An arginine on a helix marks this site on a NUDIX domain-containing protein from Cyanobacteriota, with loops and strands making up much of the surrounding surface. The binder is an antibody Fv. All structures and binding effects here are computed predictions, not measurements.

Target: MSVEVALAMLQRDGRWLMQLRDEIPSIVAPGCWGLFGGHLDPGETPHQALRRELLEEIGWQPATLELVMVHHIPRRTAHVFQAPLSVPLDQLQLLEGQAMALVSAEELLTGSIWSTHLRSERPLADGLLEVMQQLLSPVAKPS

Starting design: VH: QVQLVQSGAEVKKPGASVKVSCKAFGYTFILYYIHWVRQAPGQGLEWVGWIDIYLGRTNYAQKFQGRVTMTRDTSISTAYMELSRLRSDDTAVYYCARESATTGALDIWGQGTMVTVSS VL: DIQMTQSPSSVSASVGDRVTIACRASESILKWLNWYQQRPGKAPQLLIYAASNLESGVPSRFSGSGSGTDFTLTINSLQPEDFATYYCQQDLRSPFTFGGGTKLEIK

Predicted structure:
Amino acid sequence: MSVEVALAMLQRDGRWLMQLRDEIPSIVAPGCWGLFGGHLDPGETPHQALRRELLEEIGWQPATLELVMVHHIPRRTAHVFQAPLSVPLDQLQLLEGQAMALVSAEELLTGSIWSTHLRSERPLADGLLEVMQQLLSPVAKPS
Amino acid sequence: QVQLVQSGAEVKKPGASVKVSCKAFGYTFILYYIHWVRQAPGQGLEWVGWIDIYLGRTNYAQKFQGRVTMTRDTSISTAYMELSRLRSDDTAVYYCARESATTGALDIWGQGTMVTVSS
Amino acid sequence: DIQMTQSPSSVSASVGDRVTIACRASESILKWLNWYQQRPGKAPQLLIYAASNLESGVPSRFSGSGSGTDFTLTINSLQPEDFATYYCQQDLRSPFTFGGGTKLEIK
Repeated sequence: MSVEVALAMLQRDGRWLMQLRDEIPSIVAPGCWGLFGGHLDPGETPHQALRRELLEEIGWQPATLELVMVHHIPRRTAHVFQAPLSVPLDQLQLLEGQAMALVSAEELLTGSIWSTHLRSERPLADGLLEVMQQLLSPVAKPS
Repeated sequence: QVQLVQSGAEVKKPGASVKVSCKAFGYTFILYYIHWVRQAPGQGLEWVGWIDIYLGRTNYAQKFQGRVTMTRDTSISTAYMELSRLRSDDTAVYYCARESATTGALDIWGQGTMVTVSS
Repeated sequence: DIQMTQSPSSVSASVGDRVTIACRASESILKWLNWYQQRPGKAPQLLIYAASNLESGVPSRFSGSGSGTDFTLTINSLQPEDFATYYCQQDLRSPFTFGGGTKLEIK
């Protein structure tokens, strides 16, 4: 049975909001950069799960979320949505994770992002680079 | 052009089962959840449940748990709702509706299927 | 379960009138409230999502407002096609309950 997650690609001024995950050994991808979001609770659709997770994690919800990818790997399905981040970063509340940052597509596509908080490079969570490559490639998909 | 087309009206005896179909047109079927909503004659709307078309996962309102089964056949872009052990108070129009992947609201509705349960 | 209460249950009005319909949730649903219009013998149609956002193709005479527990649908300058039943629905969490409906009738 596949585990389902919903993930948010929030964009502001050509940059993407990333979460530096906590250094807790029991969570997925500790100390790595990821997208805000999380697991679906029982009875939630991905849209409902992402609304809840964003409120819980950053104290903010967009009015709409556009589904842009359903990414399937063994035992995991990620529903990836995008939306504009309509407020400045300093109006968000980081309620989960160590830090957050707006990161350019160029830096994301390297697979590693500098953390001012940790004073070190930290990788993207496992599998996330493939998602970013597919969604942020400078070459438009052929029609 | 985006639409949901449902199967025709059904008349059933108490204790029987009914299976209503909902065929999708004009969009990528597996990307959307399908909800089922019913309306007894002269009454309001009542949510029955949803199905995740891609994975086949379902969620049902508690009052239907154990009597309703939602399935789909992705090769023909069709969702199904089966309701068993029918009672006279199951008489209603049954709608399928698509959950918008953008808003979460039910943006496209089928025309409805009248199910009449009478002794 | 989140209970949704609509008022009034019916209202009579004339073409050109302004009508306001209320919907109250038994607990906060933030902004996650939708409005649907159902004309006699037809399926419901989405009018408004997330409390105040008009669905594509919905005339601007419809507007929605509210957050938390108290929500309002307003129809300005009623047209003949607006005589229908209106339902609110929360989509915060399962079960995704509807209000009891408000029937808008021609006076």

Numbering runs sequentially along each chain. Binder residues are marked VH or VL, and unmarked residues belong to the target. Each mutant is made from and compared with the template, the best design so far.

## VH position 59

Problem: Is the VH p.Asn59Leu mutant predicted to bind less or more avidly than the template?

Solution: Far less avidly. VH Asn59 rests against Gly43 in a target loop. A polar side chain may suit that exposed backbone better, but the mutant cannot be placed reliably, so the cause is uncertain.

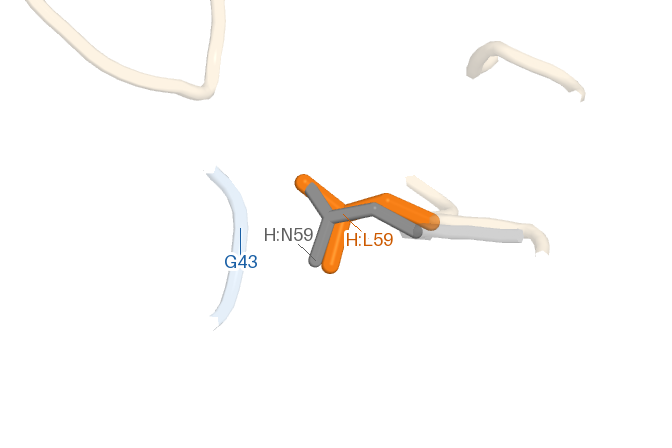
VH p.Asn59Leu beside Gly43, with the old side chain gray, the new one orange and target residues blue. These views use one predicted model apiece and draw its polar contacts as dashes; the discussion ignores those that don't recur across predictions.

## VH 104 and VL 96

Problem: If the binder carries VH p.Gly104Tyr and VL p.Phe96Lys, does predicted binding get stronger?

Solution: No, it weakens greatly, leaving no dependable model of the complex. VH Gly104 grazes His47 and Arg51, while VL Phe96 lies against Gln48. Crowding this helix, losing the aromatic contact, or both could be responsible.

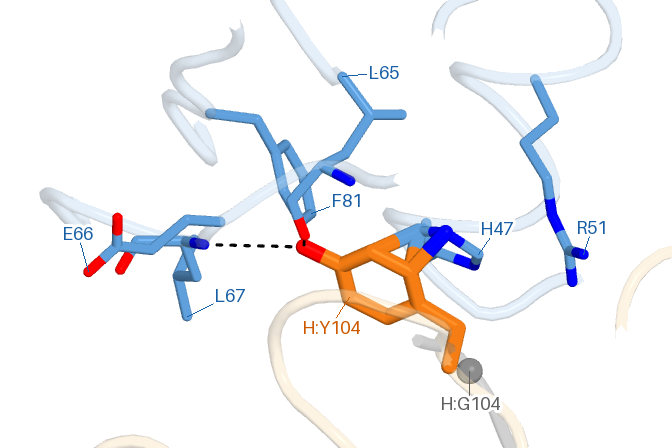
VH p.Gly104Tyr with target His47, Arg51, Leu65 and Leu67.

## VL position 49

Problem: Would VL p.Tyr49Leu outcompete the template for the target?

Solution: No, it is predicted to lose badly. VL Tyr49, a framework residue, leans on Thr64. Leucine may lack the ring's reach and flat face, though the mutant's placement is too uncertain to tell.

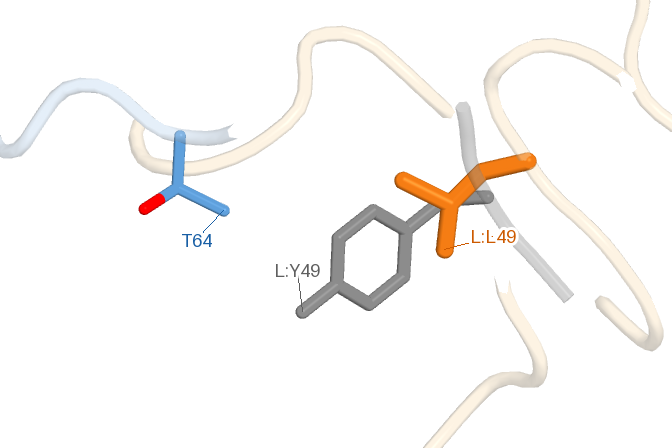
VL p.Tyr49Leu beside target Thr64.

## VH position 101

Problem: After VH p.Ala101Asn, is the binder expected to attach better than before?

Solution: Yes, far better, and this mutant becomes the template. Like alanine, VH Asn101 sits against Leu67, but it adds a backbone-to-backbone hydrogen bond with that strand residue. Since the side-chain amide does not make this bond, it may help by settling the CDR-H3 loop into a suitable shape.

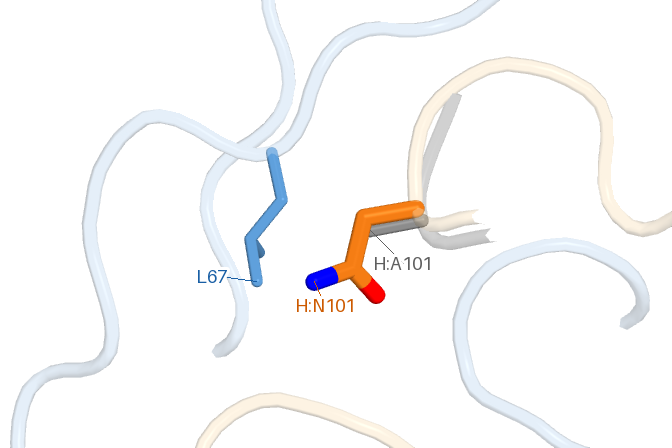
VH p.Ala101Asn beside target Leu67.

## VH 52 and 102

Problem: With VH p.Asp52Ser and VH p.Thr102Ile, is modelled binding less or more avid?

Solution: More avid, and both mutations carry forward. VH Asp52 holds a negative charge near Glu4, whereas serine is neutral and makes no lasting contact. VH Ile102 keeps threonine's backbone hydrogen bonds to His47 and Leu65 and its contact with Thr64, while also reaching Glu66. The VL Asp91 backbone gains a hydrogen bond to Gln48. Reduced repulsion and broader packing may both help, but their shares cannot be separated.

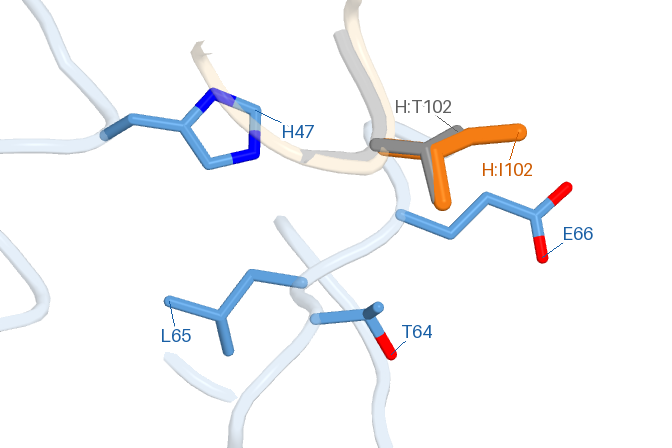
VH p.Thr102Ile among target His47, Thr64, Leu65 and Glu66.

## VL 32 and 49

Problem: Do VL p.Trp32Glu and VL p.Tyr49Asn strengthen computed binding?

Solution: No, it weakens sharply, and no trustworthy bound arrangement emerges. In the template, VL Trp32 covers Arg51, Gln61 and Ala63 and hydrogen-bonds to Gln61, while VL Tyr49 meets Thr64. Smaller polar side chains probably cannot replace these broad aromatic surfaces.

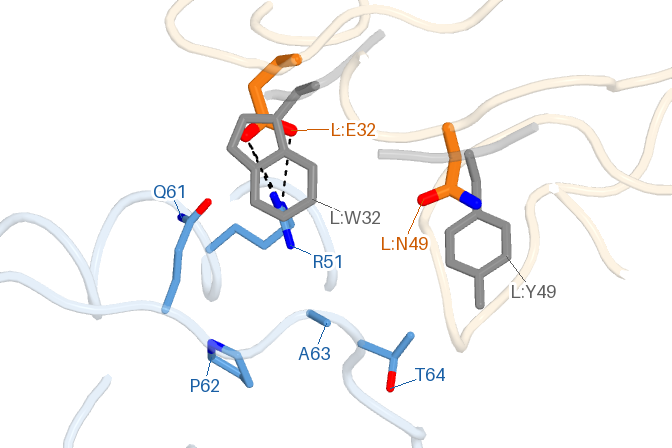
VL p.Trp32Glu and VL p.Tyr49Asn with target Arg51 and Gln61 through Thr64.

## VH 33 and 54

Problem: Would a mutant with VH p.Tyr33Val and VH p.Tyr54Leu outcompete the template?

Solution: Yes, by prediction it would, and it becomes the new template. VH Val33 keeps Thr45 but gives up tyrosine's Pro46 contact and Glu4 hydrogen bond. VH Leu54 keeps His72 and leaves Val70, which VH Leu31 now meets. VH Trp50 gains contact with Glu44, and VH Arg57 bonds to that residue's backbone, while VL Ser94 eases away from Gly43. The smaller side chains may together let their neighbours fit more closely.

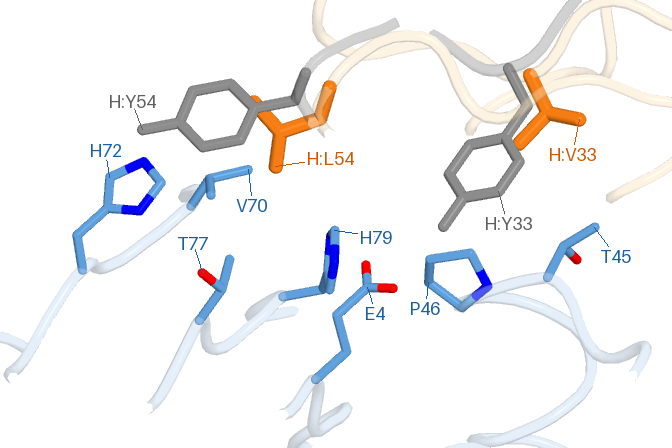
VH p.Tyr33Val and VH p.Tyr54Leu with target Glu4, Thr45, Pro46, Val70 and His72.

## VL position 30

Problem: Could you say whether VL p.Leu30Tyr makes the binder attach better?

Solution: No, predicted attachment is about as before, so the template stays. Leucine only brushes Leu55 and Gln61, whereas tyrosine settles against Leu55. VL Lys31 gains contact with Ala63, but VH Leu31 loses Val70, and these changes may cancel out.

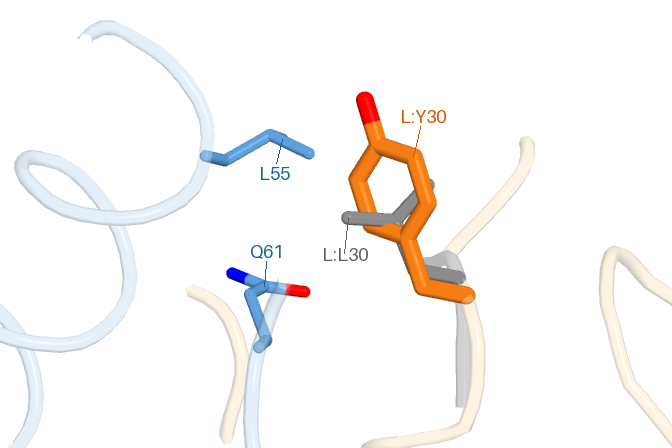
VL p.Leu30Tyr near target Leu55 and Gln61.

## VH 103 and 104

Problem: Does the mutant with VH p.Thr103Glu and VH p.Gly104Leu bind less or more avidly?

Solution: Far less avidly in the prediction, which finds no reliable placement. The VH Thr103 backbone hydrogen-bonds to Arg51, and VH Gly104 skims His47 and Arg51. Glutamate might seem a natural partner for arginine, but this turn may have no room for the larger pair.

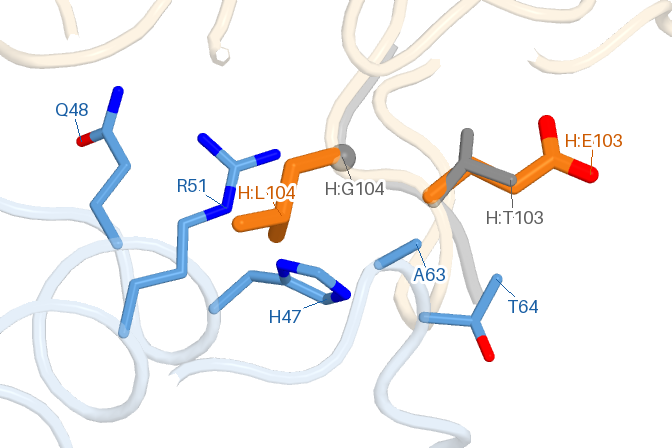
VH p.Thr103Glu and VH p.Gly104Leu overlaid on the template's pose, near target His47, Gln48 and Arg51.

## VH position 31

Problem: If the binder carries VH p.Leu31Glu, does binding get stronger?

Solution: No, modelled binding stays about the same, and the template is kept. Leucine contacts Val70, while glutamate contacts Leu67 instead. Its methylene groups may supply comparable packing despite the charged tip.

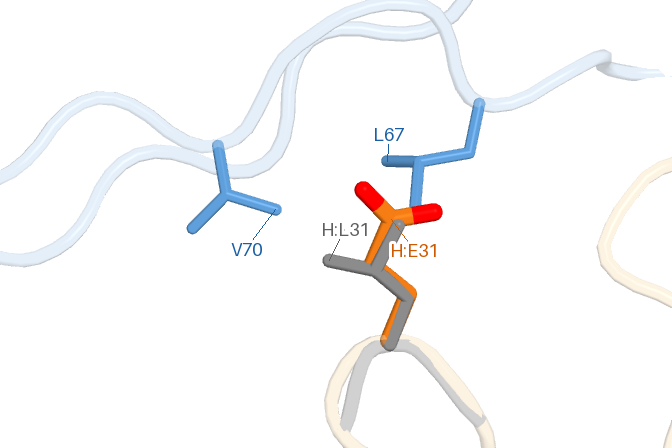
VH p.Leu31Glu with target Leu67 and Val70.

## VL position 49 again

Problem: Would VL p.Tyr49Arg win against the template in competition for the target?

Solution: No, it is expected to lose. Arginine scarcely reaches Thr64, where tyrosine rests. VL Lys31 also loses its hydrogen bond to the Gln61 backbone, and VL Trp32 loses Ala63. This suggests that the tyrosine ring helps seat VL along the whole target loop.

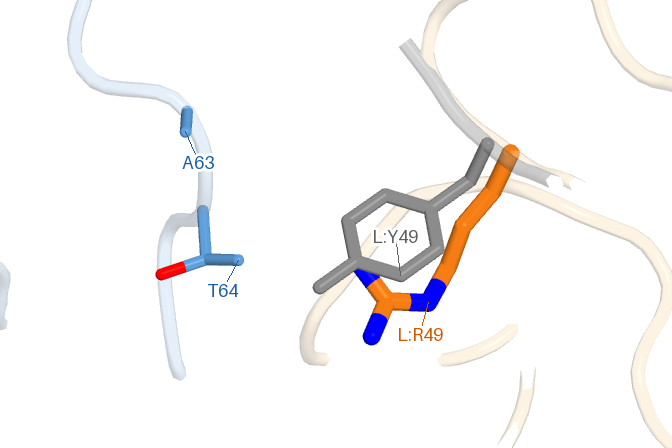
VL p.Tyr49Arg beside target Ala63 and Thr64.

## VL 31 and 32

Problem: After VL p.Lys31Asn and VL p.Trp32Phe, does the binder attach better?

Solution: No, it is predicted to attach less well. Asparagine hydrogen-bonds to Arg51 and Gln61, replacing lysine's bond to the Gln61 backbone. Phenylalanine meets Arg51 and Leu55 but lacks tryptophan's contacts with Gln61 and Ala63. The backbones of VH Thr103 and VL Asp91 both lose their bonds to Arg51, and VH Leu31 leaves Val70. Disturbing the network around Arg51 may cost more than the new bonds repay.

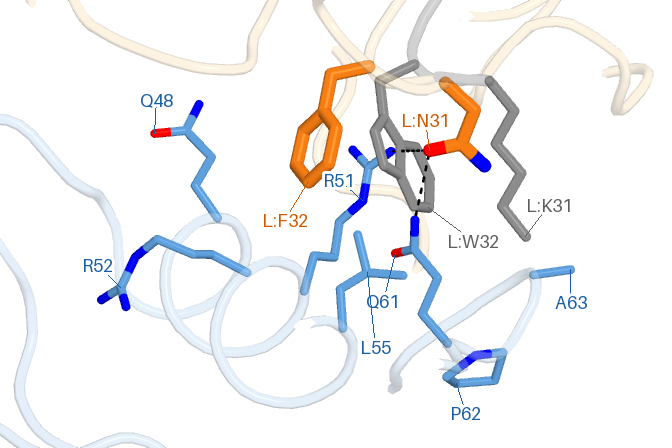
VL p.Lys31Asn and VL p.Trp32Phe with target Arg51, Leu55, Gln61 and Ala63.

## VH 31 and 104

Problem: Do VH p.Leu31Ile and VH p.Gly104Asn make predicted binding less or more avid?

Solution: Much less avid. VH Ile31 trades Val70 for Leu67, and VH Asn104 presses on His47 and Arg51, which glycine only skims. The same trade is tolerated with VH p.Leu31Glu, so suspicion falls on replacing the glycine, although that mutation is not tested alone.

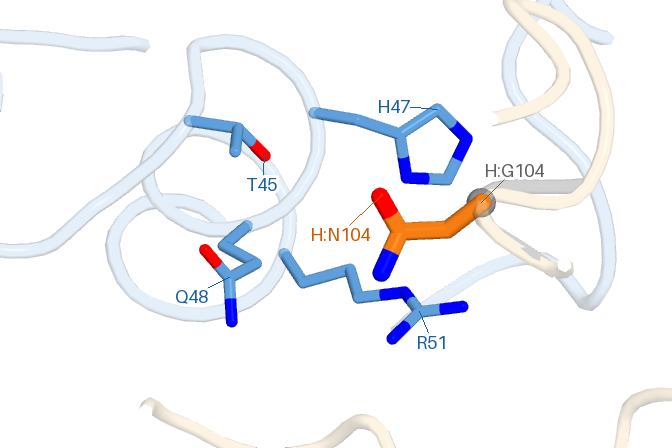
VH p.Gly104Asn with target Thr45, His47, Gln48 and Arg51.

## VL position 94

Problem: Would binding get stronger with VL p.Ser94Leu?

Solution: No, computed binding weakens instead. Leucine lies against Gly43, which serine hardly touches, while VH Leu31 loses Val70. These contacts do not clearly explain the decline.

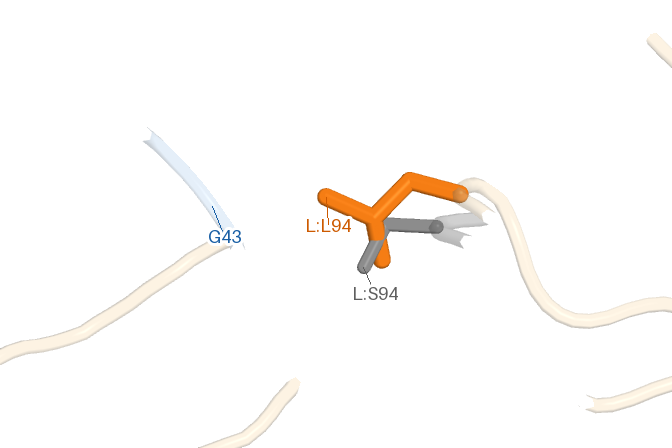
VL p.Ser94Leu beside target Gly43.

## What the predictions favor

The best design carries VH p.Tyr33Val, p.Asp52Ser, p.Tyr54Leu, p.Ala101Asn and p.Thr102Ile, with VL unchanged. It is predicted to bind far better than the start.

Final design: VH: QVQLVQSGAEVKKPGASVKVSCKAFGYTFILYVIHWVRQAPGQGLEWVGWISILLGRTNYAQKFQGRVTMTRDTSISTAYMELSRLRSDDTAVYYCARESNITGALDIWGQGTMVTVSS VL: DIQMTQSPSSVSASVGDRVTIACRASESILKWLNWYQQRPGKAPQLLIYAASNLESGVPSRFSGSGSGTDFTLTINSLQPEDFATYYCQQDLRSPFTFGGGTKLEIK

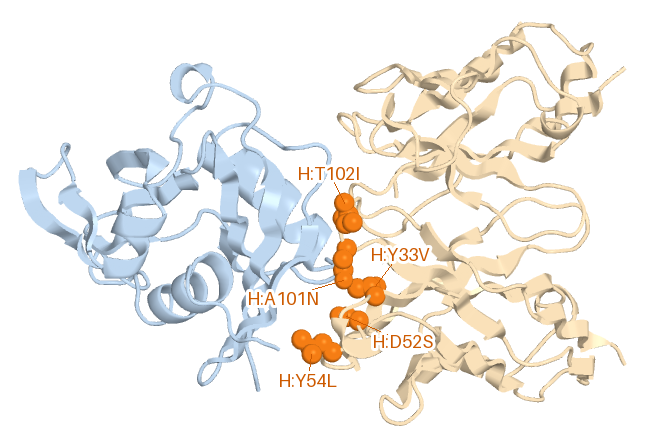
The final complex, with the target pale blue, the binder pale orange and side chains that differ from the start as orange spheres.

The predictions favor a CDR-H3 that binds through its backbone: VH Asn101 to Leu67, VH Ile102 to Leu65 and His47, and VH Thr103 to Arg51. Asparagine at VH 101 is the only gain traced to a single mutation. Arg51 is also held by a salt bridge from VL Asp91 and by the broad ring of VL Trp32. Aromatic VL Tyr49 and VL Phe96 cover Thr64 and Gln48.

Across the rest of the site, VH Arg57 pairs with Glu4, VH Glu99 hydrogen-bonds to Thr45, and VH Trp50 and VH Asn59 line the Gly43 loop. Aliphatic side chains at VH 33 and 54 are favored as a pair, as is neutral serine at VH 52 together with isoleucine at VH 102. VL 30 and VH 31 tolerate the single substitutions tried.

The predictions argue against replacing VL Tyr49 and against leucine at VH 59 or VL 94. On the evidence of paired mutations, they also discourage adding a side chain at VH Gly104 or giving up VL Trp32 or VL Phe96. A new contact appears to be a poor bargain when it disturbs the backbone hydrogen bonds around Arg51.